User: The target is a DUF3887 domain-containing protein from Alkalimarinus.

Target sequence: MRWFMIALFSVALSYSSATLASDPTATNKAGTKKDTKEQLSKAGSDFMSLLLKGRTEQAYQTLLAEVGGDSDRLNQQATDVAAFMLKVREQLGDPISYDLITTDSIKNHFFKQKYLLKFDNAAIVWEINYYQPRDGWKLVDVAYNTDIDALFK

Starting minibinder: SKEEEERLAAKNQAKIEEFLAEAKRRGASRNQTRFGVIFMMAMFEKKLAAGEASDEVVEEIYQSGLKFLN

The predicted pose of the binder on its target:
């Protein structure tokens, strides 16, 4: 089916996101309170460090344990992303480093971090999205984007 | 049957070529296209593990992907 291939292309080419219709009330724990955006920034840096070391599922699990979120959906995403990253490392080599590109926020409601994961001849942008519905942040989504040109906008 | 396996292999080769053609139509960069091919390869390996693709089909997609990447 061509429509299925078009949807697959969108995921494969530029962006993978699981934010649609996320239900934090499933079998998952409520989000945990983080005191500052600085602590969220450290959690994101720790996620990227584990990702750099090839510990993709552990990166998701650690972030979810620290911040909370839709654990069933995000752990399933982690399994899929781990398989993808294993293939990436086989074909493109181990990632070299990561770097924080931007942090963006909408007051104390939303907080987003973008990290660059660097390979010898390629790169991936990682986005970590948080939301504060009450008094405490929760992880909404982890996404990646291979459209580096978008960073110049 | 061998004939069905050959038809599936041709269909999966067409999927890689269709993906590359769509990437070109969208103006995807080399970076985007390389990761897209790798994603397709990983997805078909998952299909193999689930019994949704044969070893021969997955190997052909893998070799086509490697040809593009190299």
């Amino acid at each position: 089916m061509r429509w299925f291939m078009i949807a697959l292309f969108s995921v494969a080419l530029s962006y993978s996101s699981a934010t649609l219709a996320s239900d934090p009330t499933a079998t998952n724990k409520a989000g945990t309170k983080k005191d500052t955006k600085e602590q969220l920034s450290k959690a994101g840096s720790d996620f990227m460090s584990l990702l750099l070391k090839g510990r993709t599922e552990q990166a998701y699990q650690t972030l979810l344990a620290e911040v909370g979120g839709d654990s069933d959906r995000l752990n399933q995403q982690a399994t899929d992303v781990a398989a993808f990253m294993l293939k990436v490392r086989e074909q493109l080599g181990d990632p070299i480093s990561y770097d924080l590109i931007t942090t963006d926020s909408i007051k104390n409601h939303f907080f987003k971090q973008k990290y660059l994961l660097k390979f010898d001849n390629a790169a991936i942008v990682w986005e970590i999205n948080y939301y504060q519905p009450r008094d405490g942040w929760k992880l909404v989504d982890v996404a990646y984007n291979t459209d580096i040109d978008a960073l110049f906008k | 049957s061998k004939e069905e396996e050959e038809r599936l292999a041709a269909k999966n080769q067409a999927k890689i070529e269709e993906f590359l053609a769509e990437a070109k139509r969208r103006g995807a960069s080399r970076n985007q296209t390389r990761f897209g091919v790798i994603f397709m390869m990983a997805m078909f390996e998952k299909k193999l593990a689930a019994g949704e693709a044969s070893d021969e089909v997955v190997e052909e997609i893998y070799q086509s992907g490697l040809k593009f990447l190299n």

All structures and outcomes here are computed predictions, untested by experiment.

In the first trial, E45I replaces the binder's Glu45, which forms a salt bridge with target Lys87. Is predicted binding diminished?

Expert: Yes, greatly, and the binder has no reliable placement. Isoleucine cannot pair with lysine's positive charge, which probably costs an anchor. The starting design remains the baseline.

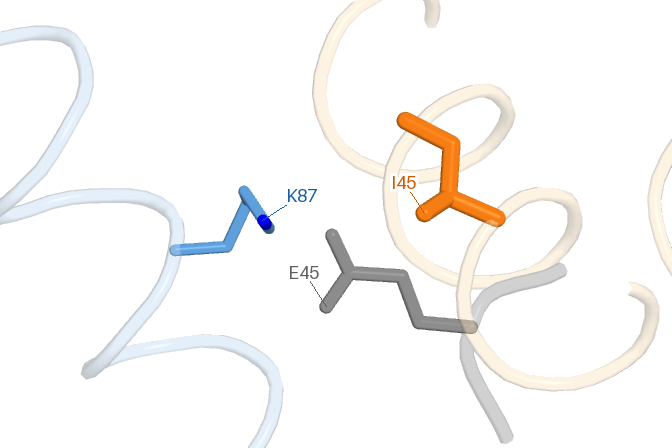
E45I overlaid on the baseline pose near target Lys87, with the old side chain gray, the new one orange and target residues blue. The close-ups each come from a single predicted structure, whose polar contacts are dashed; a bond that most other predictions lack is treated as absent in the text.

User: Binder Glu18 grazes target Met5, while binder Phe39 rests against target Val11, Ala12 and Phe84. Is the E18D+F39T variant a weaker or stronger partner?

Expert: Much weaker, the prediction suggests, with an uncertain pose. Both side chains shrink, but neither replacement can be blamed individually.

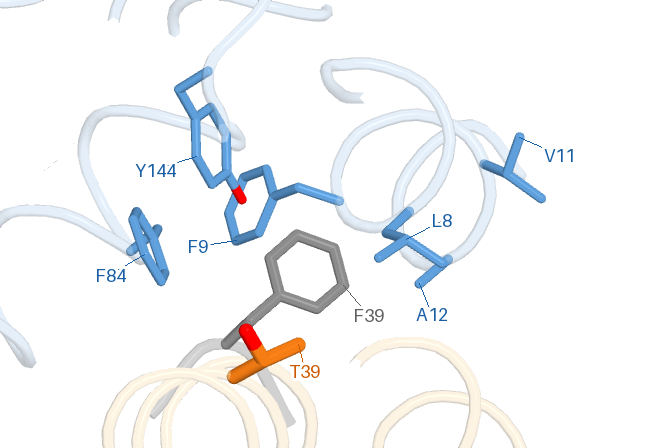
F39T near target Val11, Ala12 and Phe84.

User: F19Y+E45F changes binder Phe19, which touches target Phe9, Ala12 and Leu13, along with the partner of target Lys87. Would binding be unaffected?

Expert: No, predicted binding drops sharply, and no dependable pose emerges. Losing the salt bridge again is a plausible cause, though the added tyrosine hydroxyl may contribute.

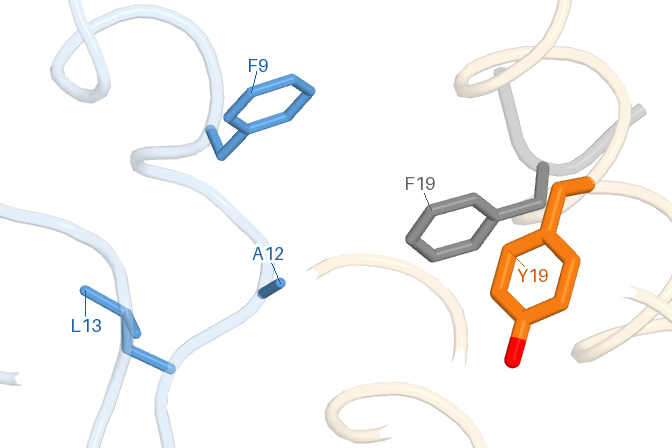
F19Y beside target Phe9, Ala12 and Leu13.

User: Binder Glu22 lies against target Phe9. Does E22D make a better binder?

Expert: No, a worse one in the model. Aspartate, one carbon shorter, seemingly cannot reach Phe9. Binder Met41 gains target Gln91, but contacts with target Leu8, Val11 and Ala12 disappear.

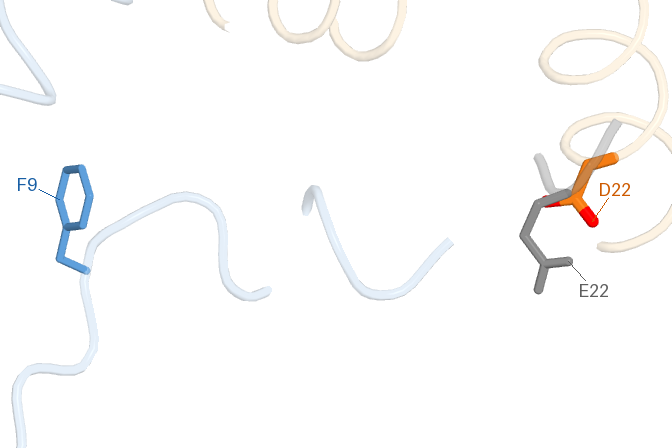
E22D near target Phe9.

User: Binder Gln32 contacts target Thr146 and Asp147, and binder Ile38 contacts target Lys87, Val88, Gln91 and Leu92. Does Q32L+I38V diminish binding?

Expert: Yes, the predicted loss is large, and the placement is doubtful. Leucine puts a nonpolar group beside a polar loop, while valine offers the target helix less surface. Either could be responsible.

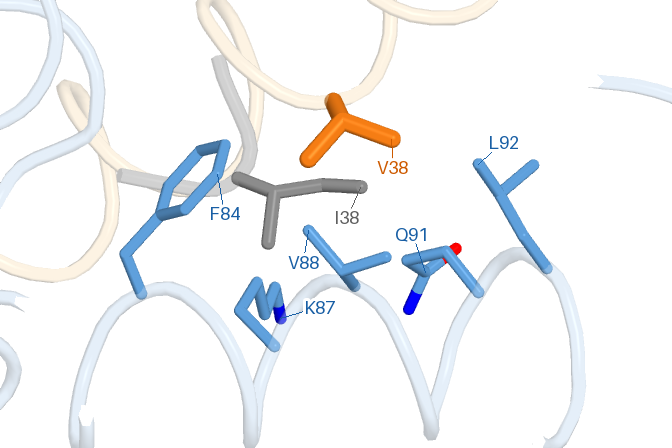
I38V among target Lys87, Val88, Gln91 and Leu92.

User: Binder Phe35 nestles among target Phe84, Val88, Leu92, Phe119, Ala122, Ala123, Ile124 and Thr146. Is F35L a weaker or stronger partner?

Expert: Weaker, by prediction. Leu35 loses Phe84, Phe119 and Ala123, suggesting that it underfills this largely hydrophobic pocket. The binder moves, and its Arg26 gains salt bridges with target Asp147 and Asp149, apparently too little to compensate.

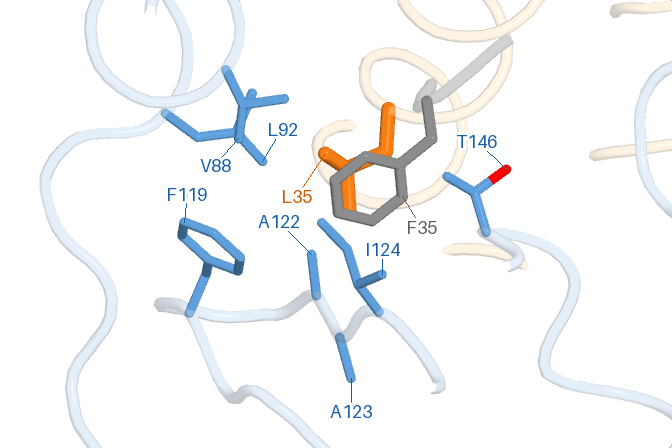
F35L among target Val88, Leu92, Phe119 and Ile124.

User: F35H+F39Q changes that pocket residue and the binder phenylalanine beside target Val11, Ala12 and Phe84. Is it true that binding would be unaffected?

Expert: No, computed binding falls steeply, with no trustworthy pose. Polar histidine probably suits the oily pocket poorly, although its effect cannot be separated from glutamine's.

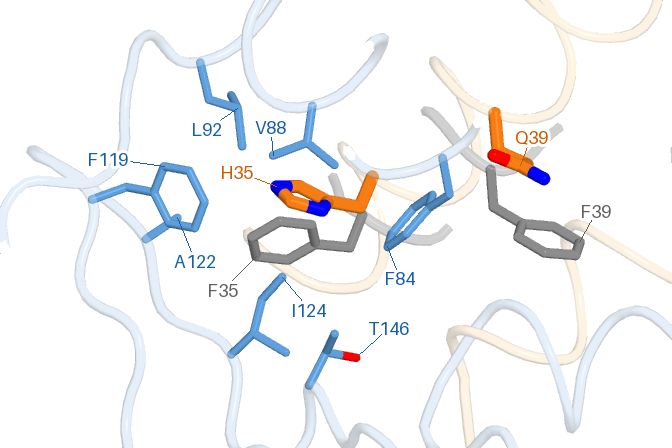
F35H+F39Q overlaid on the baseline pose near target Phe84, Val88 and Phe119.

User: F39E alone puts an acid in place of the ring touching target Val11, Ala12 and Phe84. Does it make a better binder?

Expert: Yes, a far better one in the prediction, and it becomes the baseline. Glu39 keeps only Phe84, and the pose changes. Binder Phe19 leaves target Phe9, Ala12 and Leu13, binder Met41 gains target Gln91, and binder Glu45 lies against target Lys87 but also near the like-charged Glu90.

The benefit may come from reseating the binder, since the glutamate's own contacts do not explain it.

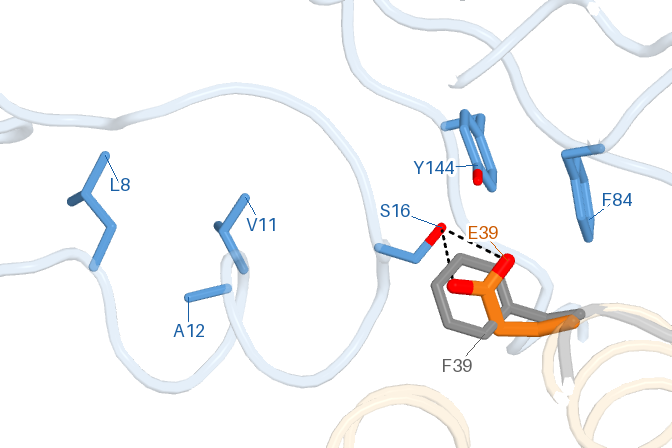
F39E near target Val11, Ala12 and Phe84.

User: Binder Lys24 has no lasting contact with the target. Is binding diminished in the K24E variant?

Expert: Yes, heavily, according to the model. Glu24 makes no lasting contact either, but the binder shifts. Its Lys46 gains target Thr79 and Ala83, while its Asn31 loses hydrogen bonds to the backbone of target Ala123 and Thr146, and its Phe35 loses Ala123. The charge reversal presumably acts indirectly.

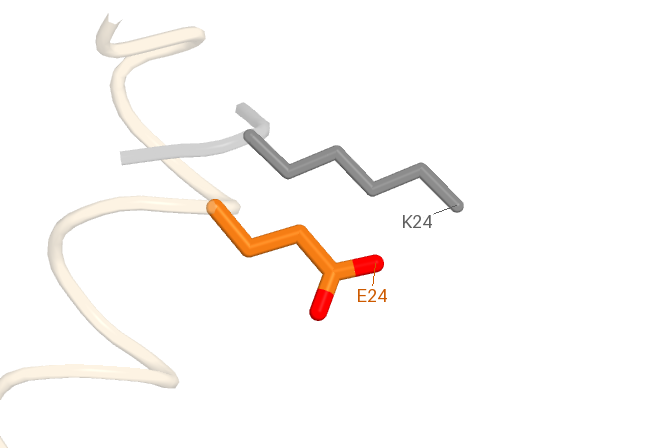
K24E, with no target residue close enough to draw.

User: Besides making those hydrogen bonds, binder Asn31 touches target Ala122 and Ile148. Binder Lys46 forms a salt bridge with target Asp80. Is N31E+K46A a weaker or stronger partner?

Expert: Far weaker, it appears from the prediction, and its pose is unresolved. Glutamate lacks asparagine's hydrogen-donating amide, and alanine cannot pair with an acid. Either loss could matter.

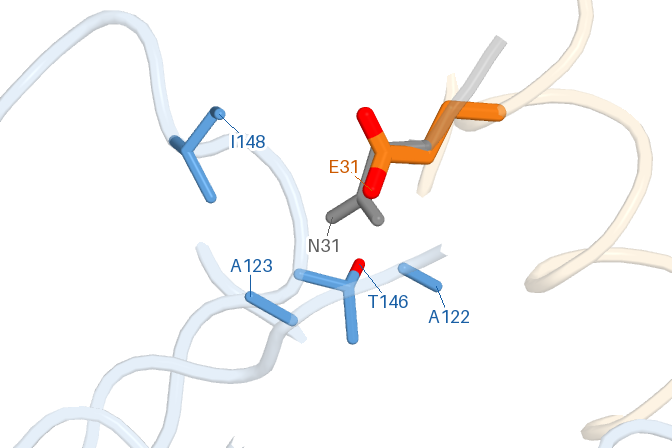
N31E beside target Ala122, Ala123, Thr146 and Ile148.

User: Binder Asn12 has no consistent target contact. Would N12L leave binding unaffected?

Expert: No, modelled binding drops a long way. Leu12 just brushes target Met5, and the binder moves, again losing its Asn31 hydrogen bonds and the contact between its Phe35 and target Ala123. Those shared losses suggest that this anchor matters.

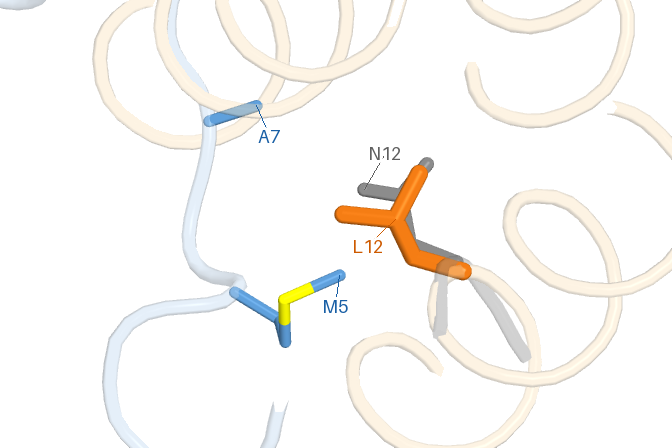
N12L near target Met5 and Ala7, with the old binder overlaid on the new pose.

User: Binder Leu69 touches target Gln91 in the starting design, but nothing consistently in the baseline. Does L69R make a better binder?

Expert: No, it is predicted to be much worse, without a credible placement. Contacts do not explain this, though arginine might disturb how the binder's own helices fit together.

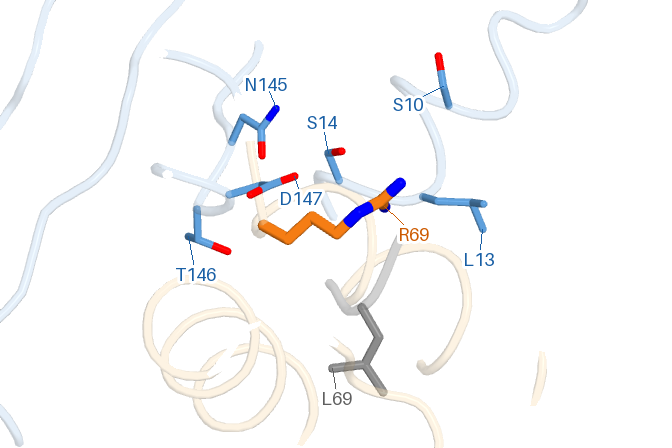
L69R overlaid on the baseline pose near target Leu13, Thr146 and Asp147.

User: In the baseline, binder Phe68 sits against target Phe84, Tyr144 and Thr146. Does F68S diminish binding?

Expert: Yes, predicted binding is diminished. The pose moves, Ser68 meets target Phe4 and Leu8 instead, and binder Met41 loses target Gln91. Small, polar serine probably cannot cover the aromatic patch as a ring does.

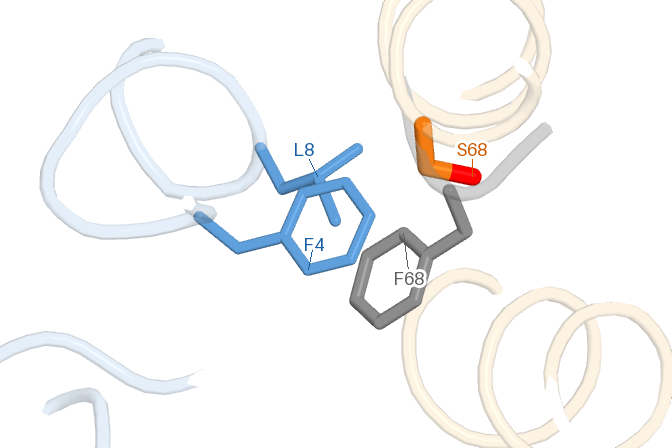
F68S near target Phe4 and Leu8, with the old binder overlaid on the new pose.

User: Binder Phe35 still fills the same pocket. With Glu39 present, is F35L a weaker or stronger partner?

Expert: Much weaker in the model, this time with no convincing pose. Leucine falls short in both backgrounds, strengthening the inference that this pocket favors a large aromatic ring.

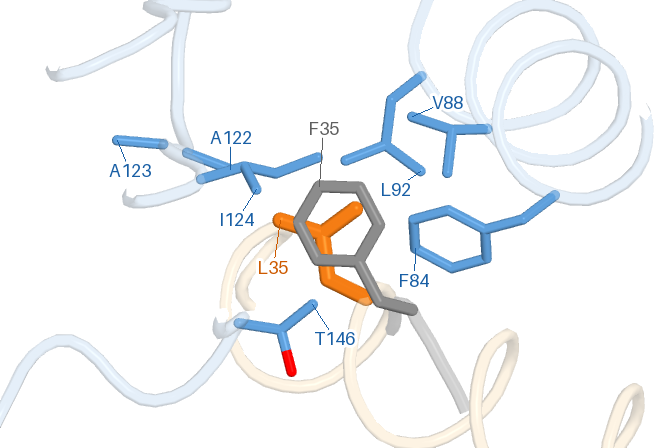
F35L among target Phe84, Val88, Leu92 and Ile124.

User: Binder Glu5 has no regular target contact, and binder Glu39 touches target Phe84. Is it true that E5A+E39Y would leave binding unaffected?

Expert: No, predicted binding rises greatly, making this the new baseline. Ala5 stays clear of the target, and Tyr39 keeps Phe84. The binder resettles with its Met43 against target Asp80, Ala83 and Phe84, giving up the Met41 contact with target Gln91 and moving Glu45 away from target Glu90.

Closer helix packing and less charge repulsion may help, but neither replacement can take sole credit.

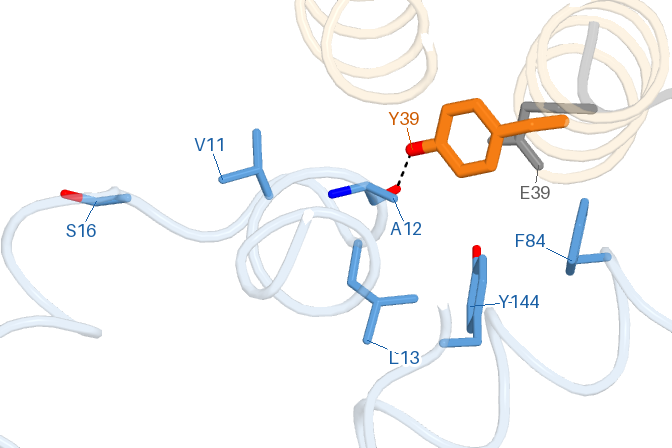
E39Y near target Val11, Ala12 and Phe84.

User: Binder Met41 now leans on target Lys87. Does M41L make a better binder?

Expert: No, it is about the same by prediction, so the baseline stays. Despite a change in pose, Leu41 keeps that contact. Either nonpolar side chain can probably lie along lysine's hydrocarbon stem.

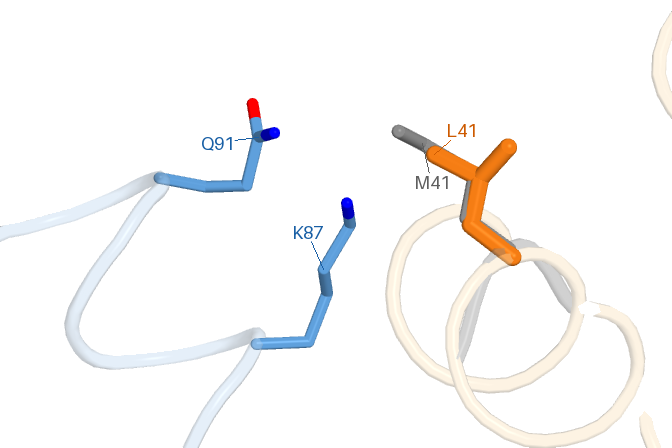
M41L near target Lys87 and Gln91.

User: Which design is best overall?

Expert: The one carrying E5A+F39Y relative to the start. Its predicted binding is far better, and its interface is modelled with confidence.

Final sequence: SKEEAERLAAKNQAKIEEFLAEAKRRGASRNQTRFGVIYMMAMFEKKLAAGEASDEVVEEIYQSGLKFLN

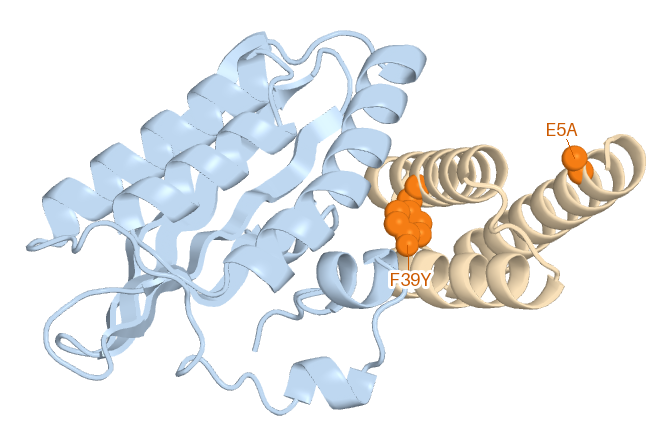
The final complex, with the target pale blue, the binder pale orange and the side chains that differ from the start as orange spheres.

User: What does this target want from a binder?

Expert: The predictions favor an interface carried by the binder's second helix. Its Phe35 fills the pocket around target Phe84, Val88, Leu92, Phe119 and Ile124, flanked by the nonpolar Ile38 and Met43. From the third helix, Phe68 supplies another ring against target Phe84 and Tyr144.

Polar contacts surround this core. Binder Asn31 hydrogen-bonds to the backbone of target Ala123 and Thr146, and binder Arg34 to that of target Asn121. An acid at binder position 45 pairs with target Lys87, and a base at 46 with target Asp80, though only the acid is tested alone.

At binder position 39, glutamate outperforms phenylalanine, and the best design has tyrosine alongside Ala5, so hydrophobicity alone is a poor guide there. Position 41 accepts methionine or leucine.

The predictions argue against shrinking the binder's rings at 35 and 68, removing its charge at 45, or assuming that residues without target contacts, such as its Asn12, Lys24 and Leu69, are free to change.